The target is an IrrE N-terminal-like domain-containing protein, or possibly one domain of it. Its binding site is a patch of strands and loops, met by a 64-residue minibinder through two helices.

Target: MGKYEELIIQNNHLHICDSFELPGMFKGFYDNGVILIDKNLSNAKKLEILSEELAHHEITYGNILNVNDIQNKKYELKARRLSSERIITLKGIIDAFKHGVQNLYELACFFEVTEQFILETLEHYKQKHGYSVCCDGYIIQFEPLHVFEHKN

Starting binder: MSREERASQILVRLLRRMRRAGGGIDDFDAAVDAIMDLLGVENIDLLRDNPEFTEVEEEYRSAR

Here is the predicted structure of the unmutated complex.
């Protein structure tokens, strides 16, 4: 069972549907406990969208989503950043390195997301923490991406 | 709030956004079916008590 299916099960209190096609560039929708995901997406992309819509659910307490409004762009960015951290946790990055992940492709496979999502998340972490952060006795360097065991 | 009221409100917002994305009558039908199934609404006529729903329904049916 992949991470997408696990996330659906964890959120079985919501009405999540990925069985029909959304038109155009419209890939996901959240409103009042209902989440719709375009059926034609890869599982990696479905995971990314579901996580983002779950973040919208937490950030917004109702029916205020509009992806083309300037106020909605602010909430979309916040939701995307929250979803990025939930999928690609600092502990998860450490675990990937412990499993011998050596490149962007392997990292995307480890997290079951797209390479672009990895790159966007690492840029977000760099903006948030600077060039490195200490986590669980490791130092995570964001540019270039590398994990060092803390030597104390 | 009833299931029918909730479903109609969600559908109004969903269908309007889908229309702006280029959705047509087949997309309208699929969205209505999906939301009714998810929320347990058995009859589309129950959604038509919401005048905004009937308004958006006409937009899809009169679209080029």
């Amino acid at each position: 069972m992949g991470k997408y299916e696990e996330l659906i099960i964890q959120n079985n209190h919501l009405h999540i549907c990925d069985s029909f096609e959304l038109p155009g560039m419209f890939k996901g929708f959240y409103d009042n406990g209902v989440i719709l995901i375009d059926k034609n997406l890869s599982n990696a992309k479905k995971l990314e969208i579901l996580s983002e819509e779950l973040a919208h659910h937490e950030i917004t307490y109702g029916n205020i989503l509009n992806v083309n409004d300037i106020q909605n762009k602010k909430y979309e960015l916040k939701a995307r950043r929250l979803s990025s951290e939930r999928i690609i946790t600092l502990k998860g990055i450490i675990d990937a390195f412990k499993h011998g992940v050596q490149n962007l492709y392997e990292l995307a496979c480890f997290f079951e997301v797209t390479e672009q999502f990895i790159l966007e998340t690492l840029e977000h972490y760099k903006q948030k923490h600077g060039y490195s952060v200490c986590c669980d006795g490791y130092i995570i360097q964001f540019e270039p991406l590398h994990v060092f065991e803390h030597k104390n | 709030m009833s299931r029918e009221e909730r479903a109609s409100q969600i559908l109004v917002r969903l269908l309007r956004r889908m229309r702006r994305a280029g959705g047509g009558i087949d997309d309208f039908d699929a969205a209505v079916d999906a939301i009714m199934d998810l929320l347990g609404v058995e009859n589309i006529d129950l959604l038509r008590d919401n005048p905004e729903f009937t308004e958006v329904e006409e937009e899809y049916r009169s679209a080029r």

The target's strands present His15, Cys17, Phe29, Asp31, Val34 and Leu36, while its loops supply Phe20, Pro23, Met25, Phe26 and Asn32. All structures and effects on binding described here come from computation, not experiment. Mutations are always in the binder.

## Trial 1

What happens with threonine in place of Ile10, lysine in place of Arg13 and valine in place of Ile35?

Prediction: The design ranks about level with the start, which stays. In the first helix, Thr10 hydrogen-bonds to target Asp31, and Lys13 keeps the salt bridge there. In the second, the shorter Val35 only grazes target Leu36, so gains and losses may cancel.

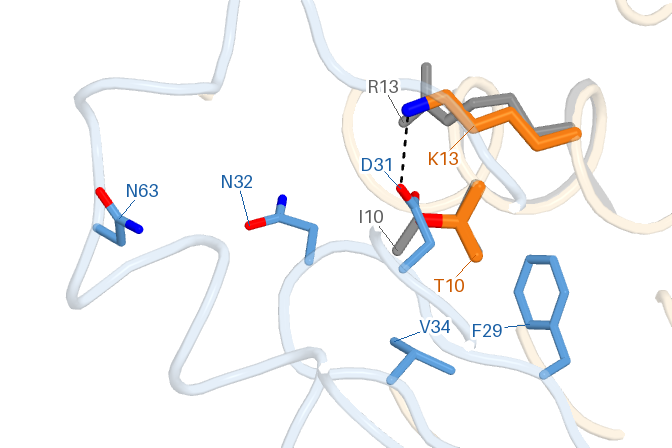
Thr10 and Lys13 near target Phe29 and Asp31, with old side chains gray, new ones orange and target residues blue. These views use one predicted model apiece and draw its polar contacts as dashes; a bond that most other predictions lack is treated as absent in the text.

## Trial 2

How about glutamine in place of Met18 and isoleucine in place of Leu38?

Prediction: The pair ranks far worse and is dropped. Polar Gln18 loses methionine's contact with target Phe26, and residue 38 loses its backbone hydrogen bond to target His15. Either loss could be responsible.

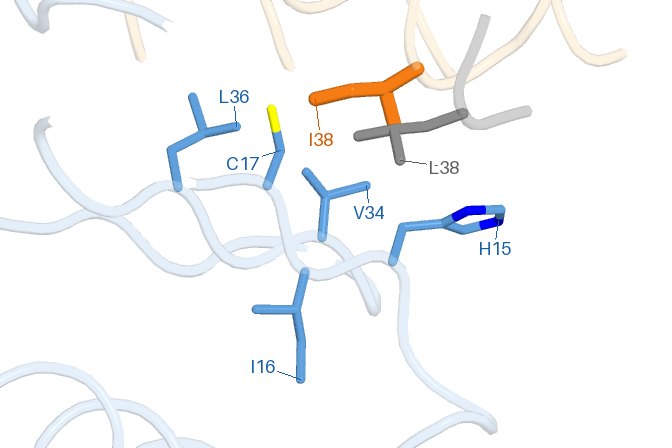
Isoleucine in place of Leu38, near target His15, Cys17 and Val34.

## Trial 3

Can the first helix take methionine in place of Ile10, glutamate in place of Arg13 and lysine in place of Ala21?

Prediction: These mutations are expected to hurt greatly and are discarded. No reliable pose emerges, but Glu13 plausibly repels target Asp31, arginine's former salt-bridge partner.

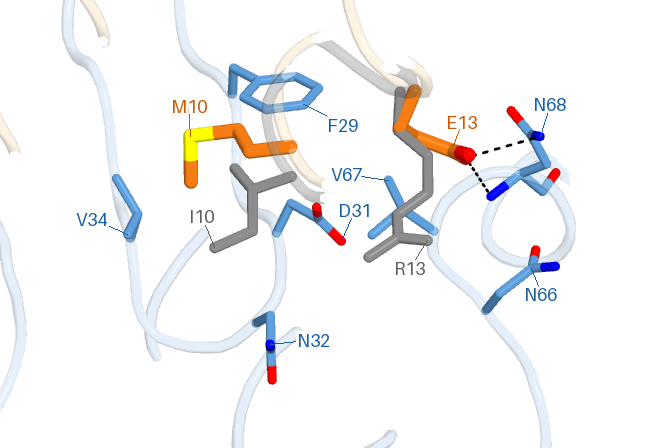
Met10 and Glu13 with target Phe29, Asp31 and Val34.

## Trial 4

What follows from valine in place of Leu14, glycine in place of Ala34 and arginine in place of Ile35?

Prediction: The variant ranks far worse and is set aside, its pose uncertain. The original residues touch target Phe26, Phe29, Phe20 and Leu36. Shrinking two and charging the third probably undermines this hydrophobic surface.

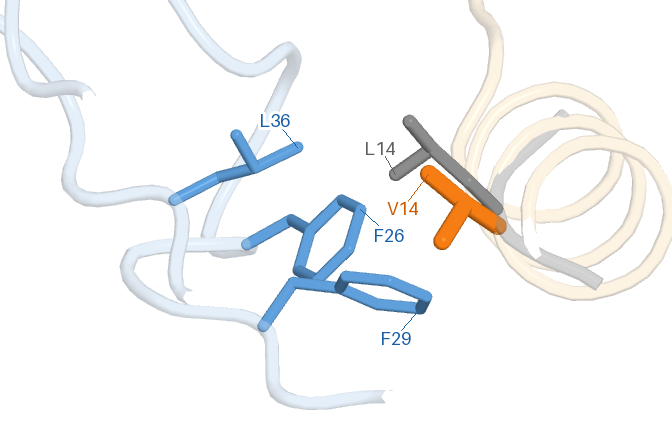
Valine in place of Leu14, laid onto the earlier pose beside target Phe26, Phe29 and Leu36.

## Trial 5

What about histidine in place of Arg6, threonine in place of Ile10 and glutamate in place of Ala21?

Prediction: This set ranks better and becomes the best design so far. His6 keeps the hydrogen bond to target Asn32's backbone and also rests against that residue. Thr10 offers target Asp31 a hydroxyl, which isoleucine lacks. Where alanine touched target Pro23, Glu21 reaches Phe26 and hydrogen-bonds to Met25's backbone. Any of the three may contribute.

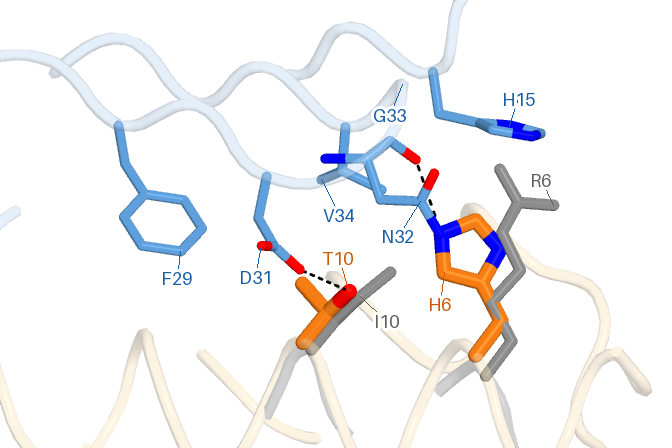
His6 and Thr10 near target Asp31, Asn32 and Val34.

## Trial 6

What comes of glutamate in place of Thr10, lysine in place of Glu21 and tyrosine in place of Asp27?

Prediction: The combination is computed to be strongly unfavorable and is dropped. Without a dependable pose, reasons are guesses: Glu10 may repel target Asp31, and lysine's side chain cannot accept a hydrogen bond from target Met25's backbone.

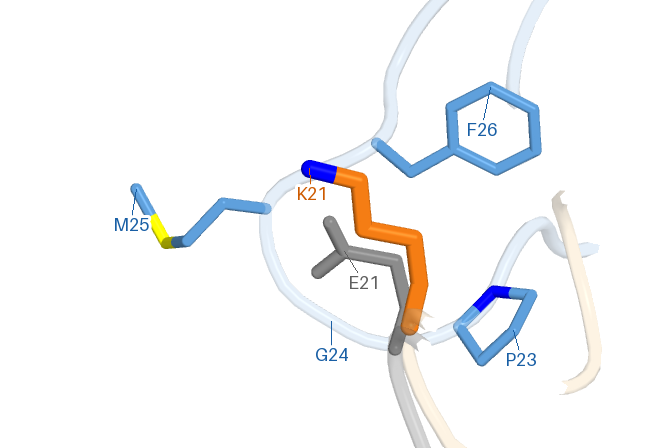
Lysine in place of Glu21, laid onto the earlier pose near target Met25 and Phe26.

## Trial 7

How do lysine in place of Arg13 and histidine in place of Asp27 fare?

Prediction: They are expected to help, and this becomes the best design so far. Lys13 preserves the salt bridge to target Asp31 while lying against both it and Phe29. His27, in the second helix, touches target Pro23 as aspartate did, perhaps suiting that nonpolar ring better. Lys13 also appeared in the level first trial, so the credit is uncertain.

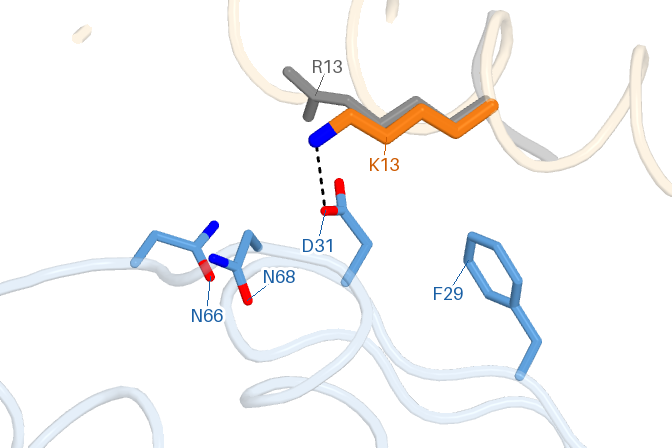
Lysine in place of Arg13, beside target Phe29 and Asp31.

## Trial 8

What if we put lysine in place of Arg3, isoleucine in place of Thr10 and valine in place of Leu39?

Prediction: The design ranks worse and is not kept. Ile10 gives up the hydrogen bond to target Asp31, and Val39 seems too short to reach target His15 and Val34. Residue 3 makes no lasting contact either way.

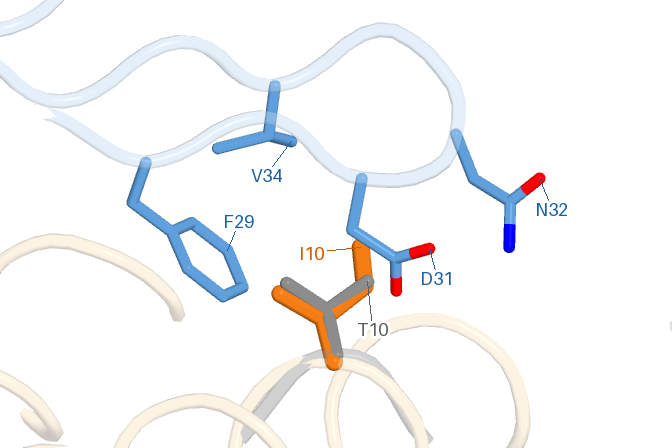
Isoleucine in place of Thr10, near target Phe29, Asp31 and Val34.

## Trial 9

What is the effect of leucine in place of Arg17 and isoleucine in place of Ala31?

Prediction: They are predicted to destabilize the complex markedly and are discarded. Leu17 adds target Phe29 to its Phe26 contact, and Ile31 adds target Leu36 to Phe20. However, binder Glu21 loses target Phe26, hinting that the altered side chains shift the fit.

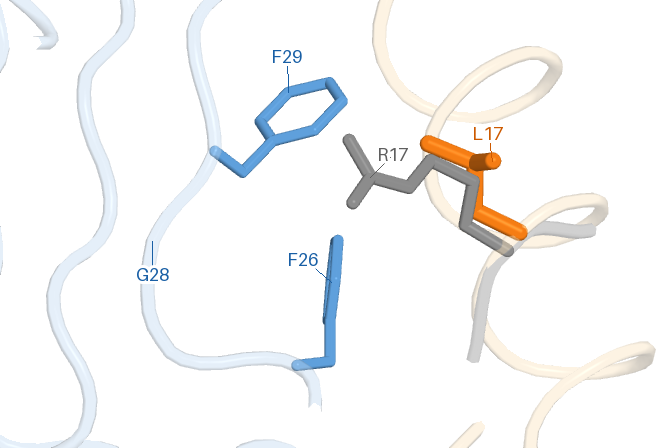
Leucine in place of Arg17, beside target Phe26 and Phe29.

## Trial 10

Does anything change with histidine in place of Ala34 and serine in place of Glu42?

Prediction: The ranking hardly moves, so the best design so far stands. Unlike alanine here, His34 meets target Cys17 and Phe20 and hydrogen-bonds to Ser19, without evident benefit. Loop residue 42 has no persistent target contact before or after.

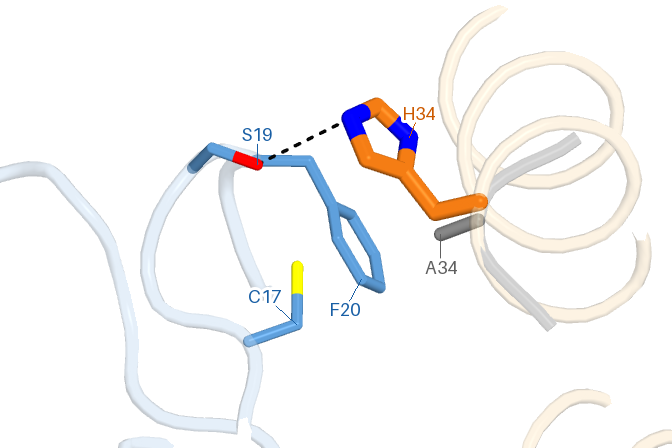
Histidine in place of Ala34, near target Cys17, Ser19 and Phe20.

## Trial 11

Where do threonine in place of Met1, leucine in place of Thr10 and leucine in place of Met18 lead?

Prediction: They rank far worse and are dropped. Leu18 retains methionine's partners, and residue 1 loses only a glancing contact. Leu10 cannot hydrogen-bond to target Asp31, and binder His6 loses its bond to target Asn32's backbone, suggesting a disturbed polar cluster.

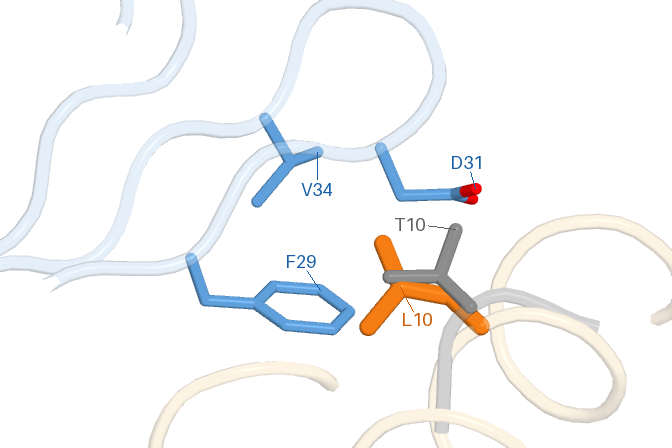
Leucine in place of Thr10, near target Phe29, Asp31 and Val34.

## Trial 12

And alanine in place of Arg19, with histidine in place of Ala34?

Prediction: The pair is computed to be roughly neutral and is not adopted. Neither residue at 19 engages the target consistently. His34 again reaches target Cys17 and Phe20, suggesting a tolerant position with little to gain.

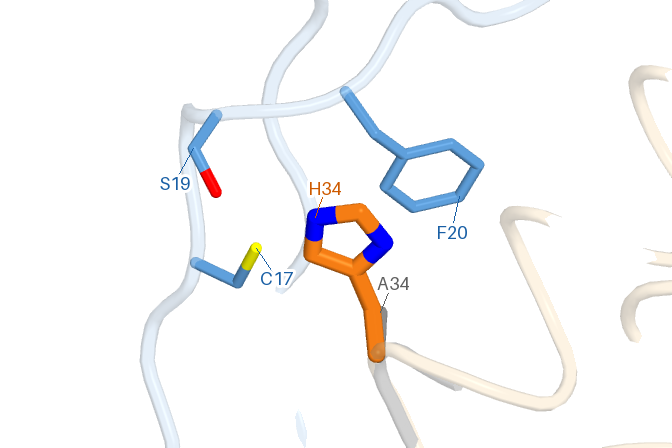
Histidine in place of Ala34, with target Cys17, Ser19 and Phe20.

## Trial 13

How does the second helix respond to valine in place of Ala30, proline in place of Ala31 and histidine in place of Leu39?

Prediction: The result ranks far worse and is discarded. Residues 30 and 31 still touch target Phe20, but His39 loses target Val34. Binder His27 leaves target Pro23, and binder Leu38 loses its bond to target His15. Proline may be distorting the helix.

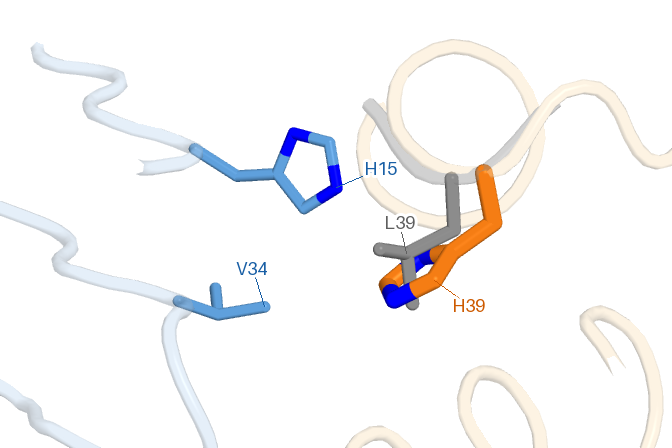
Histidine in place of Leu39, near target His15 and Val34.

## Trial 14

What should we expect from methionine in place of Arg17 and arginine in place of Glu21?

Prediction: Together they are expected to hurt and are not kept. Met17 gains target Phe29, but Arg21 loses target Pro23 and the hydrogen bond to Met25's backbone, probably because arginine's side chain is a donor rather than an acceptor.

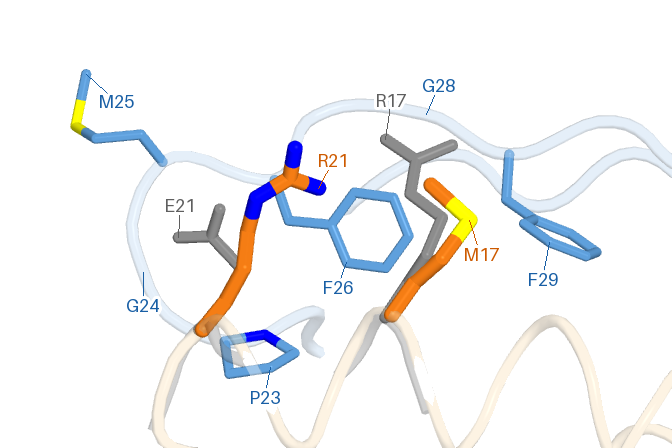
Met17 and Arg21 near target Met25, Phe26 and Phe29.

## Trial 15

What results from methionine in place of Glu21 and arginine in place of Ala31?

Prediction: The design ranks far worse and is dropped, with no trustworthy pose. Met21 lacks the carboxylate that bonded to target Met25, and bulky, charged Arg31 may fit poorly against target Phe20.

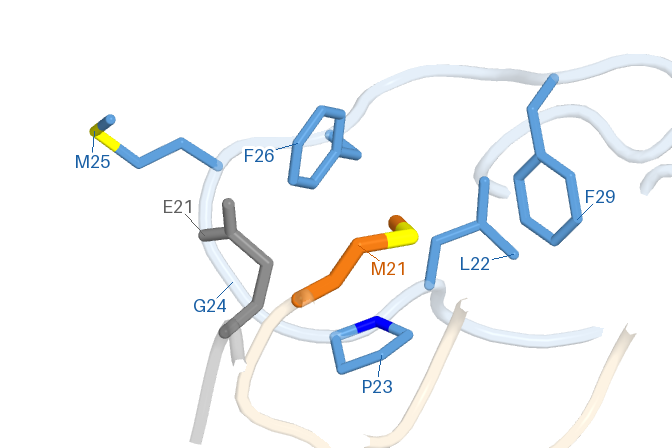
Methionine in place of Glu21, near target Pro23, Met25 and Phe26.

## Trial 16

How do phenylalanine in place of Met18 and asparagine in place of Leu39 compare?

Prediction: They are computed to be highly unfavorable and are discarded. Phe18 adds target Phe20 and Leu22 to methionine's partners, but Asn39 lets go of target His15 and Val34. Binder Leu14 also loses target Phe26, perhaps displaced by the new ring.

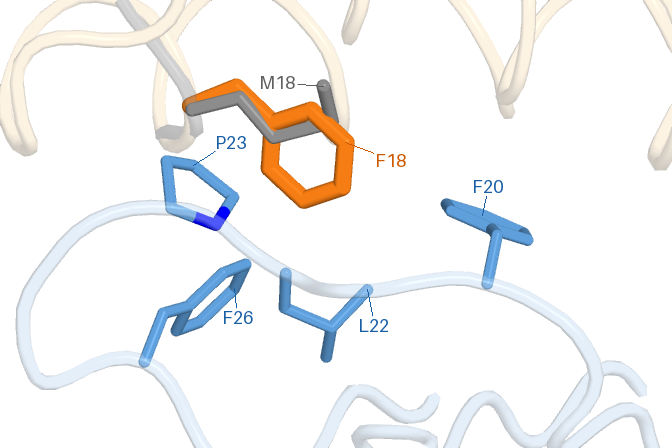
Phenylalanine in place of Met18, among target Phe20, Leu22, Pro23 and Phe26.

## Trial 17

What happens with tryptophan in place of Lys13, isoleucine in place of Glu21 and tyrosine in place of His27?

Prediction: The variant ranks worse and is set aside. Trp13 reaches target Pro23 and Phe26, while Tyr27 moves to target Phe20 and bonds to the backbone of the target's own Glu21. Binder His6 now bonds to target Asp31. These gains apparently cannot offset losing Lys13's salt bridge, Thr10's hydrogen bond and residue 21's bond to target Met25.

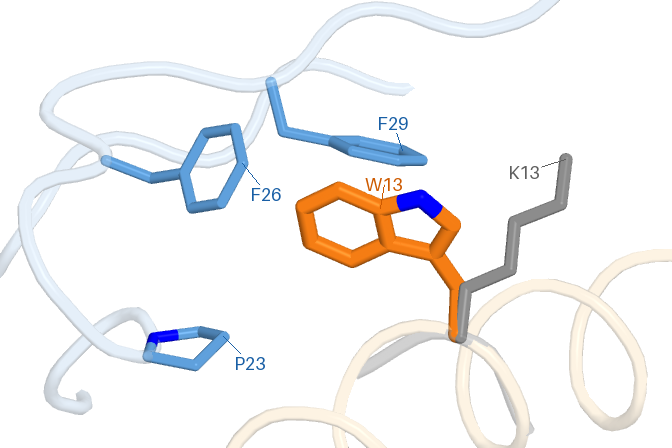
Tryptophan in place of Lys13 near target Pro23, Phe26 and Phe29, with the old binder laid onto the new pose.

## What the target wants

The best design overall comes from trial 7 and carries His6, Thr10, Lys13, Glu21 and His27. It ranks better than the start, and its interface is modelled with confidence.

Final binder: MSREEHASQTLVKLLRRMRREGGGIDHFDAAVDAIMDLLGVENIDLLRDNPEFTEVEEEYRSAR

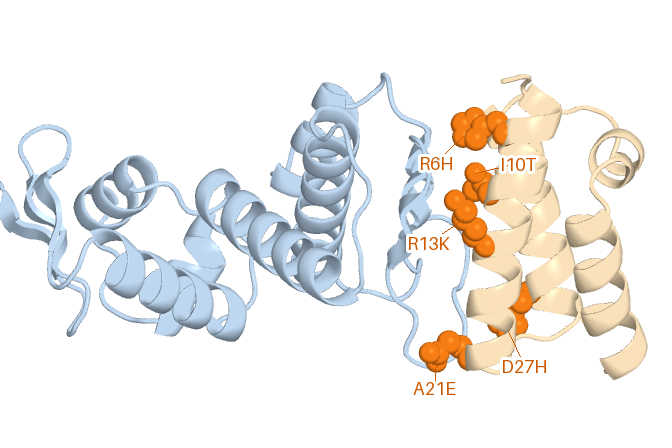
The final complex, with the target pale blue, the binder pale orange and the side chains that differ from the start as orange spheres.

The predictions favor a hydrophobic center with matched polar edges. In the center, binder Leu14, Arg17 and Met18 cover target Phe26, small alanines at 30 and 31 face target Phe20, and Ile35 meets target Leu36. Binder Leu38 and Leu39 lie against the strand bearing target His15.

At one edge, the predictions favor histidine at 6 beside target Asn32, with a small hydrogen-bond donor at 10 and a positive charge at 13 for target Asp31. At the other, they favor an acceptor at 21 for target Met25's backbone, with His27 against target Pro23.

Because mutations came in groups, the cautions are inferences: avoid negative charge near target Asp31, bulk or proline at 31, shorter or polar residues at 39, and trading polar bonds for extra hydrophobic contact.